# Mutating a minibinder against a Pararhodospirillum phasin

The target is a phasin from Pararhodospirillum.

Target sequence: MMKSYEDLVKFNKDNLEAATTFTETLSKGMEEVYREAFGYAGKSVDTAIEASKAIASCKTPVEVATVQSKIFKDSVEAFIAQSRKVTEMTNTTLKSAMEPVSARSRELMNSFSLKTA

Starting minibinder sequence: LIEKLIEKVIELLKELIELISDGSGDEEEKKKILEEIIELLKVIKEIIKEKDKKMKKMFRAMRKGDHGNSHKNPLFLFFFLFPPFN

Modelled complex:
């Protein structure tokens, strides 16, 4: 059965609104992830400056090896923490972006269930 | 450019470590190398800040243009809003 022209227009409008919301949410979340990465890169430069000062203060090869080991350990720990944060931010963004699509899909499935019940 | 600056920093760090290991470098030479390393690192930090600003402007431009940018968005949306009848 062909529904009215207004029903077709509303169906397309609702789909366009879901698409727009998905795009806006994904773009905003992606920007937050990139800004977090740039923030970490800037902090990493500050850390490299402090590491250079620590190495320059060393007087023996044993002191250099000790400082290098500490710098490496701290760097690995910081990288793992940053990777976890970025992963969580990405997952949160994807969940938020997918919510309008999931809600629209559930609405369509509920419409089919009501018609078949 | 950042890659070349990082390579130079690494080269200077190796030079500094060799001076410490040989015990041949005086404190003034080590200080001079350290100062050069720090200056290069500050340049890298400024480049990172400029790239961050450029990326922020790009995302703002993408959001302002979403009304007319249907090519990229409809392709993704087509798979999410109109999946095969599963």
């Amino acid at each position: 059965m062909m529904k009215s022209y207004e029903d077709l227009v509303k169906f397309n409008k609702d789909n366009l609104e879901a698409a727009t919301t998905f795009t806006e949410t994904l773009s905003k979340g992606m920007e937050e992830v990139y800004r977090e990465a740039f923030g970490y890169a800037g902090k990493s430069v500050d850390t490299a400056i402090e590491a250079s000062k620590a190495i320059a203060s060393c007087k023996t090869p044993v002191e250099v090896a000790t400082v290098q080991s500490k710098i490496f350990k701290d760097s690995v720990e910081a990288f793992i923490a940053q990777s976890r944060k970025v992963t969580e931010m990405t997952n949160t963004t994807l969940k938020s972006a997918m919510e309008p699509v999931s809600a629209r899909s559930r609405e369509l499935m509920n419409s089919f269930s009501l018609k078949t019940a | 450019l950042i890659e070349k600056l990082i390579e130079k920093v690494i080269e200077l760090l190796k030079e500094l470590i060799e001076l410490i290991s040989d015990g041949s470098g005086d404190e003034e030479e080590k200080k001079k190398i350290l100062e050069e390393i720090i200056e290069l690192l500050k340049v890298i930090k400024e480049i990172i800040k400029e790239k961050d600003k450029k990326m922020k402007k790009m995302f703002r431009a993408m959001r302002k243009g979403d009304h007319g940018n249907s090519h990229k968005n409809p392709l993704f949306l087509f798979f999410f809003l109109f999946p095969p009848f599963n």

All structures and binding outcomes here are computed predictions, not measurements.

## Helix packing near target Val45 and Ala56

In the first trial, the I44V, F76L variant shows essentially unchanged predicted binding relative to the baseline, the best design so far. Binder position 44 only grazes target Val45 as either isoleucine or valine, and position 76 has no stable contact with either side chain. The starting design remains the baseline.

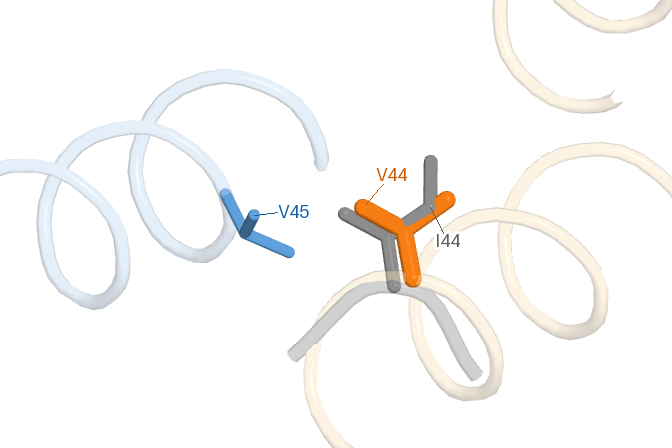
I44V beside target Val45, with the old side chain gray, the new one orange and target residues blue. Here and below, any dashes link polar atoms that lie close in one sampled model; the discussion ignores those that don't recur across predictions.

Under L34H, predicted binding is worse. Binder Leu34, in helix 2, packs against target Ser52, Lys53 and Ala56, whereas the histidine variant cannot be placed reliably. A rigid, polar ring probably fits this patch less well than a flexible hydrocarbon, so leucine stays.

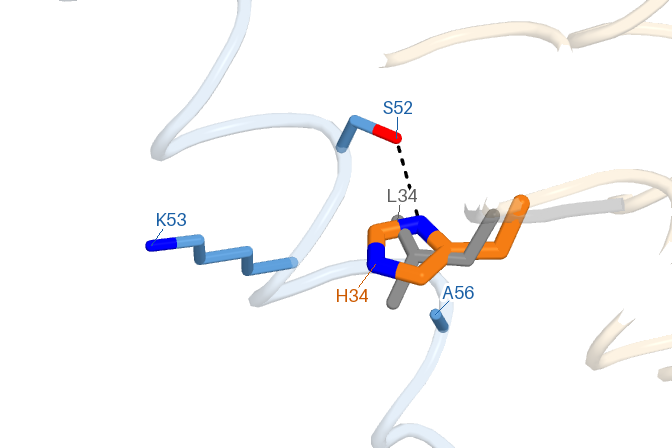
L34H with target Ser52, Lys53 and Ala56.

Introduced into this binder, L77M is a neutral change for predicted binding. Neither leucine nor methionine at this helix 3 position holds a contact with the target, and the mutation is not kept.

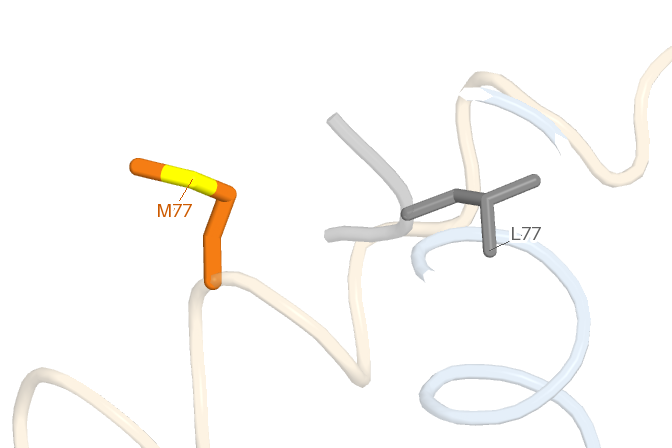
L77M, with the old binder overlaid on the new pose and no target residue close enough to draw.

The next trial assesses L16Y, whose modelled binding is far weaker than the baseline's. Binder Leu16, in helix 1, rests on target Ala56, but with tyrosine the binding pose becomes uncertain. Alanine's small side chain lets helices approach closely, which may leave too little room for an aromatic ring. Leucine is retained.

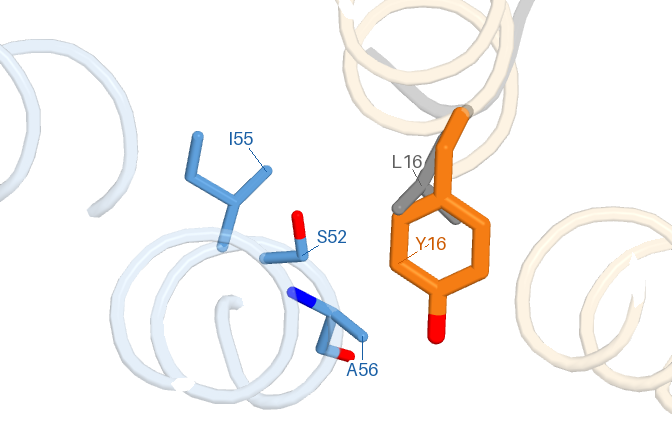
L16Y overlaid on the earlier design's pose, with target Ser52, Ile55 and Ala56.

Here L34W sharply lowers predicted binding and is discarded. Leucine's fit against target Ser52, Lys53 and Ala56 again gives way to an uncertain pose. Tryptophan is largely hydrophobic, so together with the histidine result this suggests that shape matters as well as polarity.

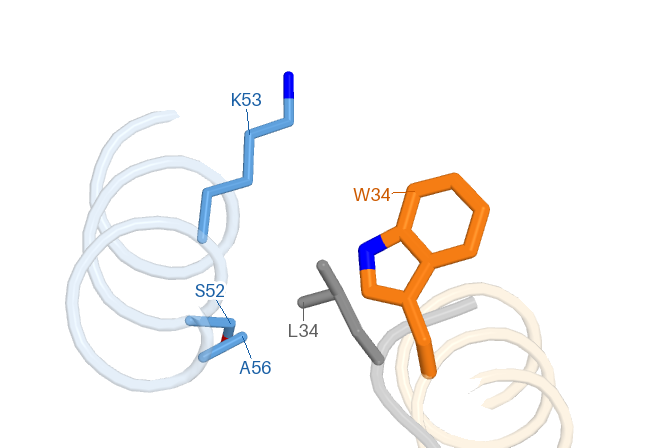
L34W overlaid on the earlier design's pose, with target Ser52, Lys53 and Ala56.

## Around target Phe38, and the binder's ends

Predicted affinity for I48T, D66S is compromised. Binder Ile48 packs on target Ala41, while Asp66 lies in a loop without lasting target contact, and the variant has no dependable pose. Threonine's hydroxyl may suit a nonpolar contact poorly, but the two effects cannot be separated. Both mutations are dropped.

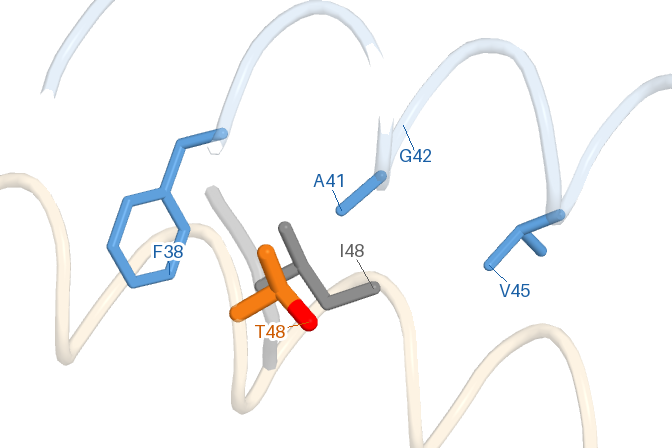
I48T with target Phe38, Ala41, Gly42 and Val45.

The F80L variant shows about the same predicted binding as the baseline. This helix 3 position has no consistent target contact with or without its aromatic ring, and Phe80 stays.

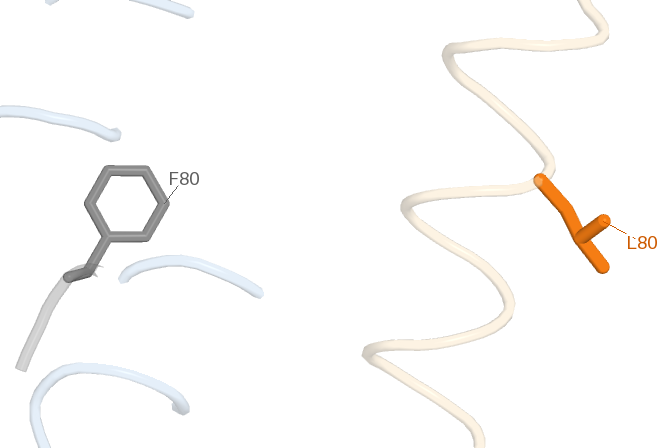
F80L, with the old binder overlaid on the new pose and no target residue within drawing range.

Under K51R, predicted binding is essentially unaffected. Lysine and arginine at binder position 51 both pack against target Phe38. Each offers the ring a long chain with a positive tip, which probably makes them interchangeable. The baseline keeps lysine.

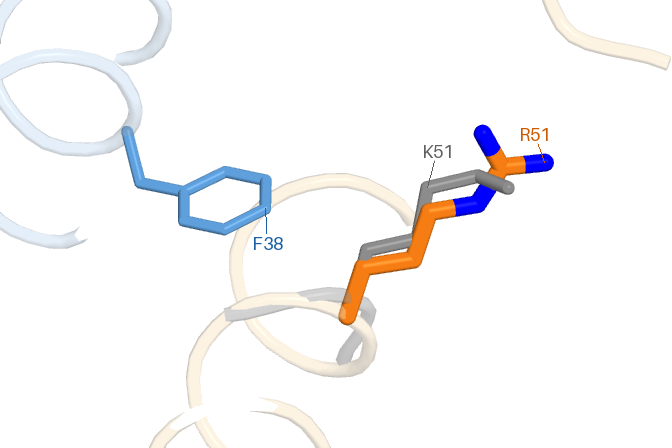
K51R with target Phe38.

Introduced into this binder, L1G is a large improvement for predicted binding. The binder's first residue has no stable target contact as leucine or glycine, so its contacts do not explain the gain. The L1G design becomes the baseline.

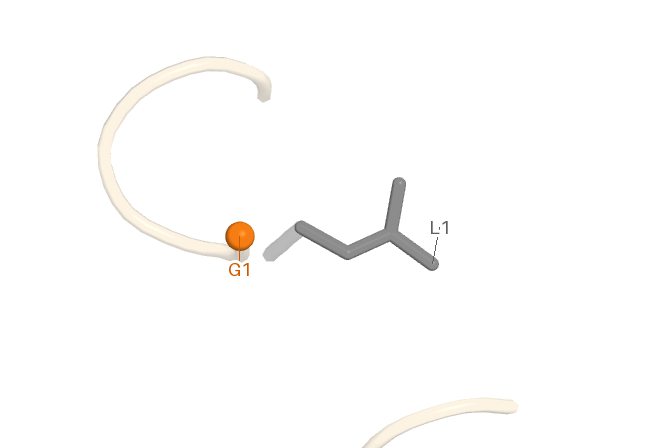
L1G, with no target residue near enough to draw.

For the I48L, K51N variant, modelled binding is weaker than the baseline's. Binder Leu48 keeps isoleucine's contact with target Ala41 and also reaches target Phe38, which Asn51 still touches as lysine does. Short, polar asparagine may cover the ring less well, though this trial cannot assign the loss. Neither mutation is kept.

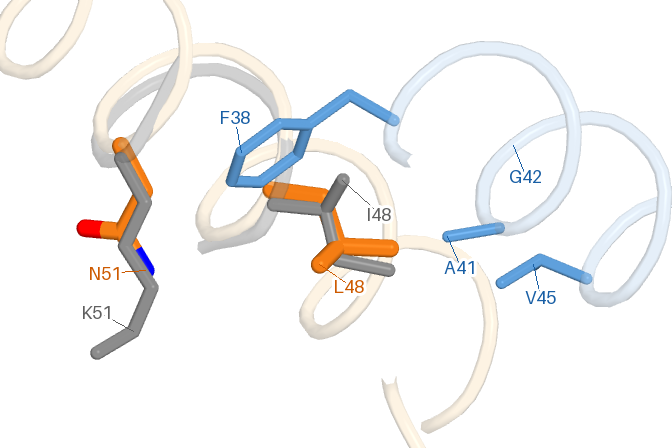
I48L and K51N with target Phe38, Ala41, Gly42 and Val45.

Here L16A with D52N greatly lowers predicted binding, and the pair is discarded. In the current baseline, binder Leu16 packs on target Ile55 and Ala56, and binder Asp52 on target Phe38. The variant yields no trustworthy pose. Alanine could leave a gap, which alongside L16Y would suggest a site sized for leucine, but losing aspartate's charge may also contribute.

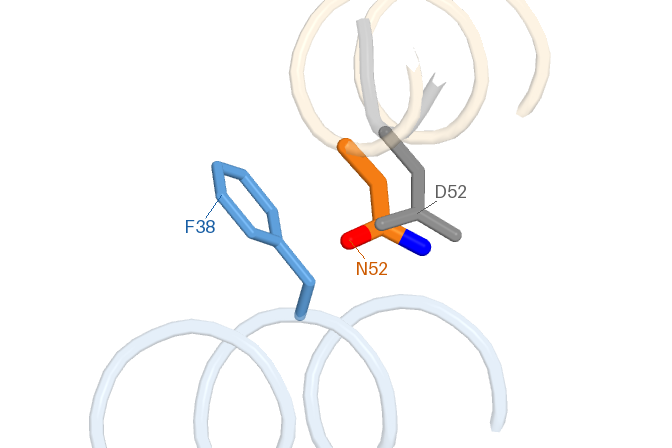
D52N with target Phe38.

## From target Glu31 to Ile55, and helix 3

Predicted affinity for D52E, K56V is improved. Binder Glu52 packs on target Phe38, as aspartate does. Binder Lys56 has no persistent target contact in the baseline, whereas Val56 packs against target Glu31 and Arg35. Farther along helix 2, the backbone of Phe59 gains a hydrogen bond to target Ser27, and binder Arg63 gains one to that serine's backbone.

Valine plausibly suits the hydrocarbon stems of the charged target residues while removing a positive charge near Arg35, although binder Arg60 now approaches that same arginine. Neither mutation is tested alone, so the credit belongs to the pair. Both join L1G in the baseline.

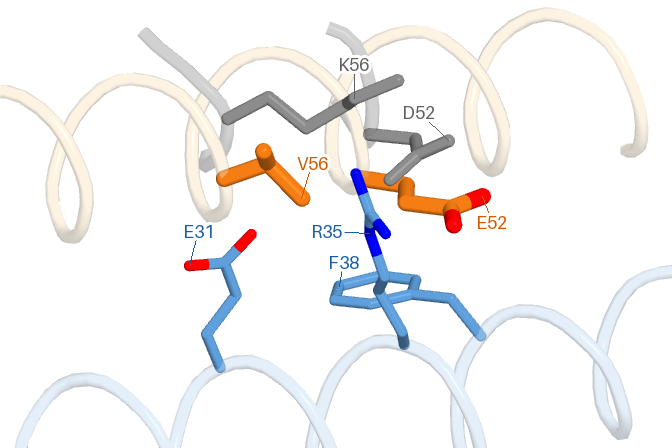
D52E and K56V with target Glu31, Arg35 and Phe38.

The L13I variant shows practically unchanged predicted binding. Both isomers at this helix 1 position only brush target Ser52 and Ile55, so moving the side chain's branch seems to matter little. Leucine stays.

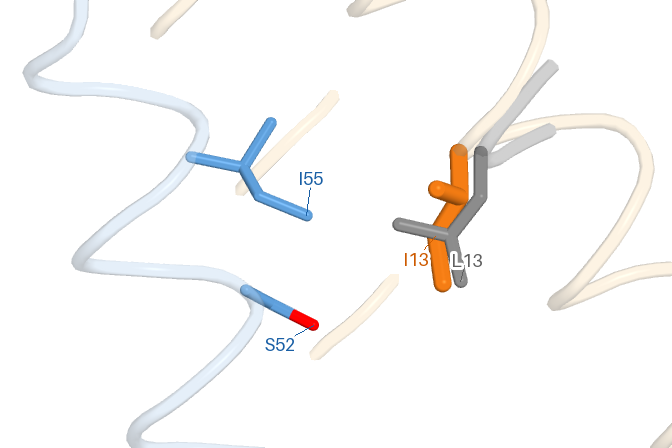
L13I with target Ser52 and Ile55.

Under I48L alone, predicted binding is about level with the baseline. Leucine again adds target Phe38 to the contact with target Ala41, but binder Met55 loses its hold on that ring, perhaps an even trade. This points to K51N as the likelier cause of the earlier pair's loss, although the baseline has since changed. Ile48 is retained.

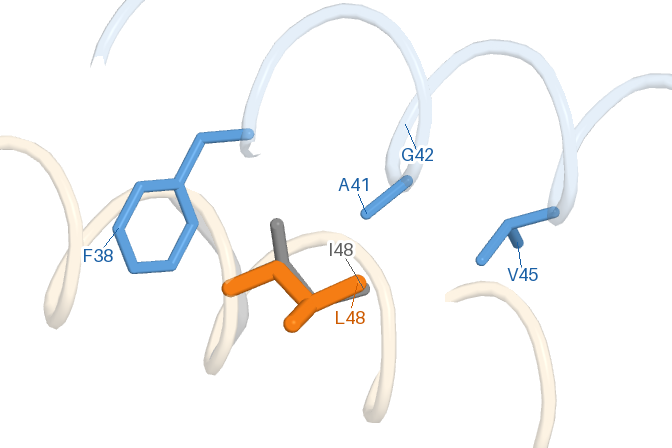
I48L with target Phe38, Ala41, Gly42 and Val45.

Introduced into this binder, L81M is neutral for predicted binding and is not adopted. As at the other helix 3 positions tried, neither side chain engages the target consistently.

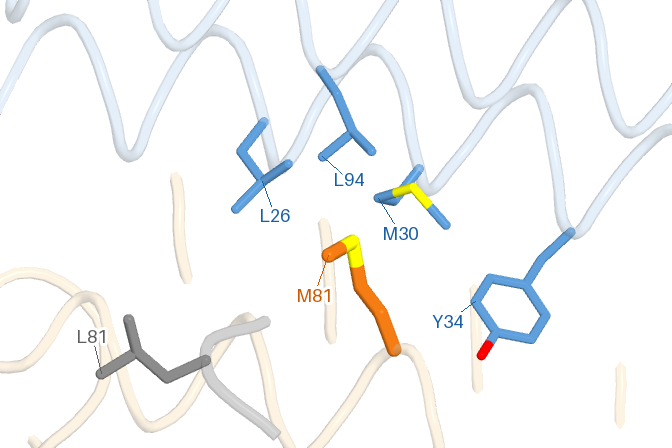
L81M, with the old binder overlaid on the new pose, beside target Leu26, Met30, Tyr34 and Leu94.

## Near target Pro61 and Asp46

For the S21F, V43Q variant, modelled binding is on par with the baseline's. Binder Ser21 scarcely reaches target Pro61, while Phe21 packs on target Pro61 and Val64. Binder position 43 has no stable contact either way. An aromatic ring is a natural partner for proline, yet the pair brings no evident gain and is left out.

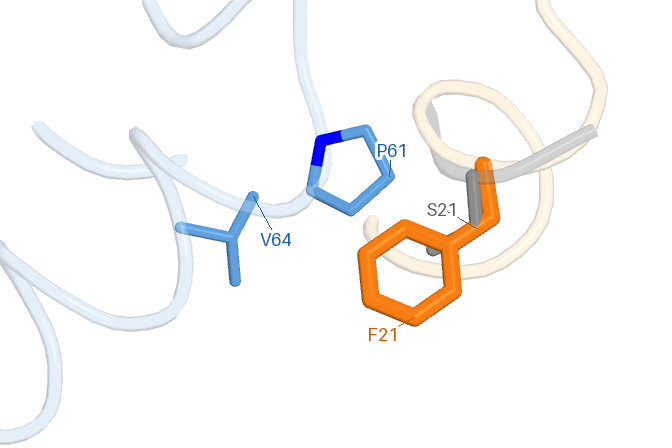
S21F with target Pro61 and Val64.

Here K45W lowers predicted binding. Binder Lys45 lays its chain on target Val45 and forms a salt bridge with target Asp46. Tryptophan keeps the valine contact and adds target Gly42, but cannot form the salt bridge, and binder Leu41 loses its packing on target Val45. These losses probably outweigh the added surface, so lysine stays.

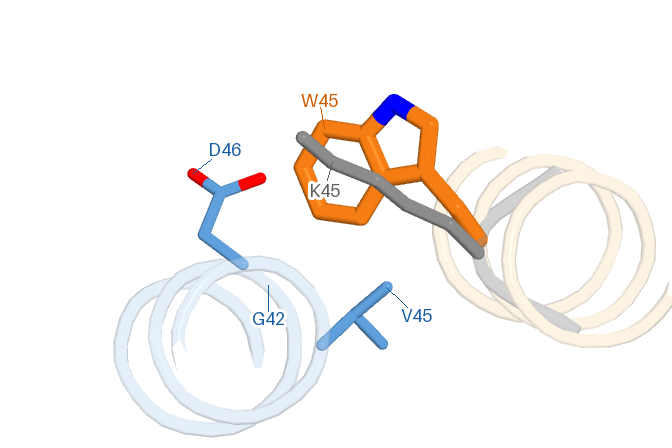
K45W with target Gly42, Val45 and Asp46.

Predicted affinity for L13I, S21F is essentially unaltered. Binder Ile13 touches target Ser52 and Ile55 as lightly as leucine does, Phe21 again covers target Pro61 and Val64 where serine hardly reaches, and binder Leu75 picks up target Leu16. More contact does not necessarily improve a prediction, and the baseline stands.

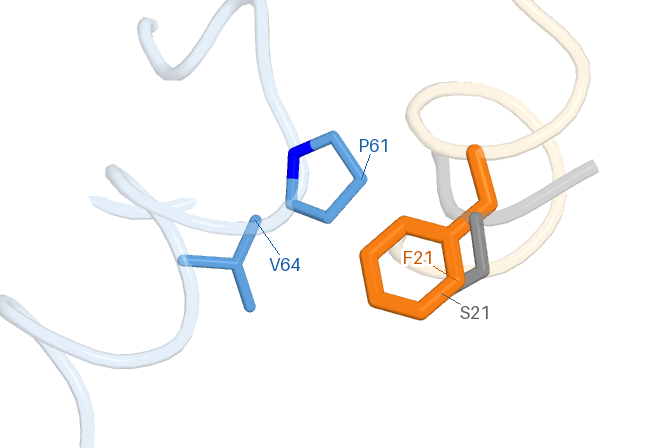
S21F with target Pro61 and Val64.

## What this target wants from a binder

The best design carries L1G, D52E and K56V. It has a confidently modelled interface and is predicted to bind far better than the starting design.

Final sequence: GIEKLIEKVIELLKELIELISDGSGDEEEKKKILEEIIELLKVIKEIIKEKEKKMVKMFRAMRKGDHGNSHKNPLFLFFFLFPPFN

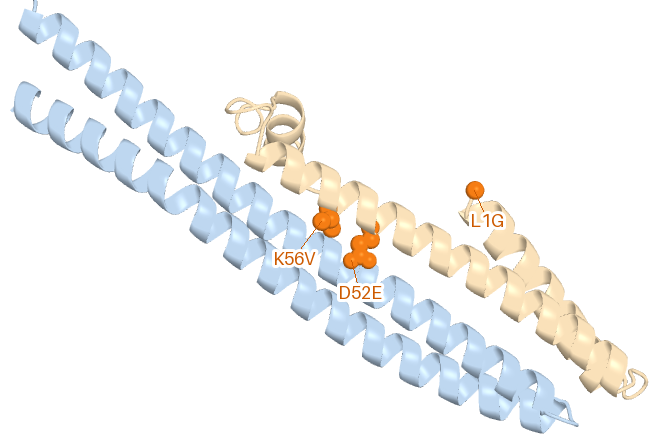
The final complex, with the target pale blue, the binder pale orange and side chains that differ from the start as orange spheres.

The predictions favor aliphatic side chains along the target's helical face. Binder Leu16, Ile17 and Ile20 cover the region from target Ile55 to Val64, while binder Leu34, Ile38 and Leu41 follow the stretch from target Ala56 back to Val45. Leucine is the preferred residue among those tried at binder positions 16 and 34, and position 48 accepts isoleucine or leucine against target Ala41.

Around target Phe38, the favored design places long side chains: Lys51, for which arginine also serves, Glu52 and Met55. Binder Val56, introduced with Glu52, rests on target Glu31 and Arg35, and binder Phe59 packs from target Ser27 to Tyr34. Positive side chains meet the target's acids, with binder Lys45 pairing with target Asp46 and binder Arg60 and Arg63 with target Glu31. Glycine is favored at binder position 1, for reasons the contacts do not reveal.

The predictions argue against rings at binder positions 16 and 34, and against trading the Lys45 salt bridge for bulk. Small or polar replacements at positions 16, 48 and 51 also look risky, though they are tested only in pairs. Hydrophobic swaps in helix 3 and extra packing at position 21 offer no clear predicted benefit.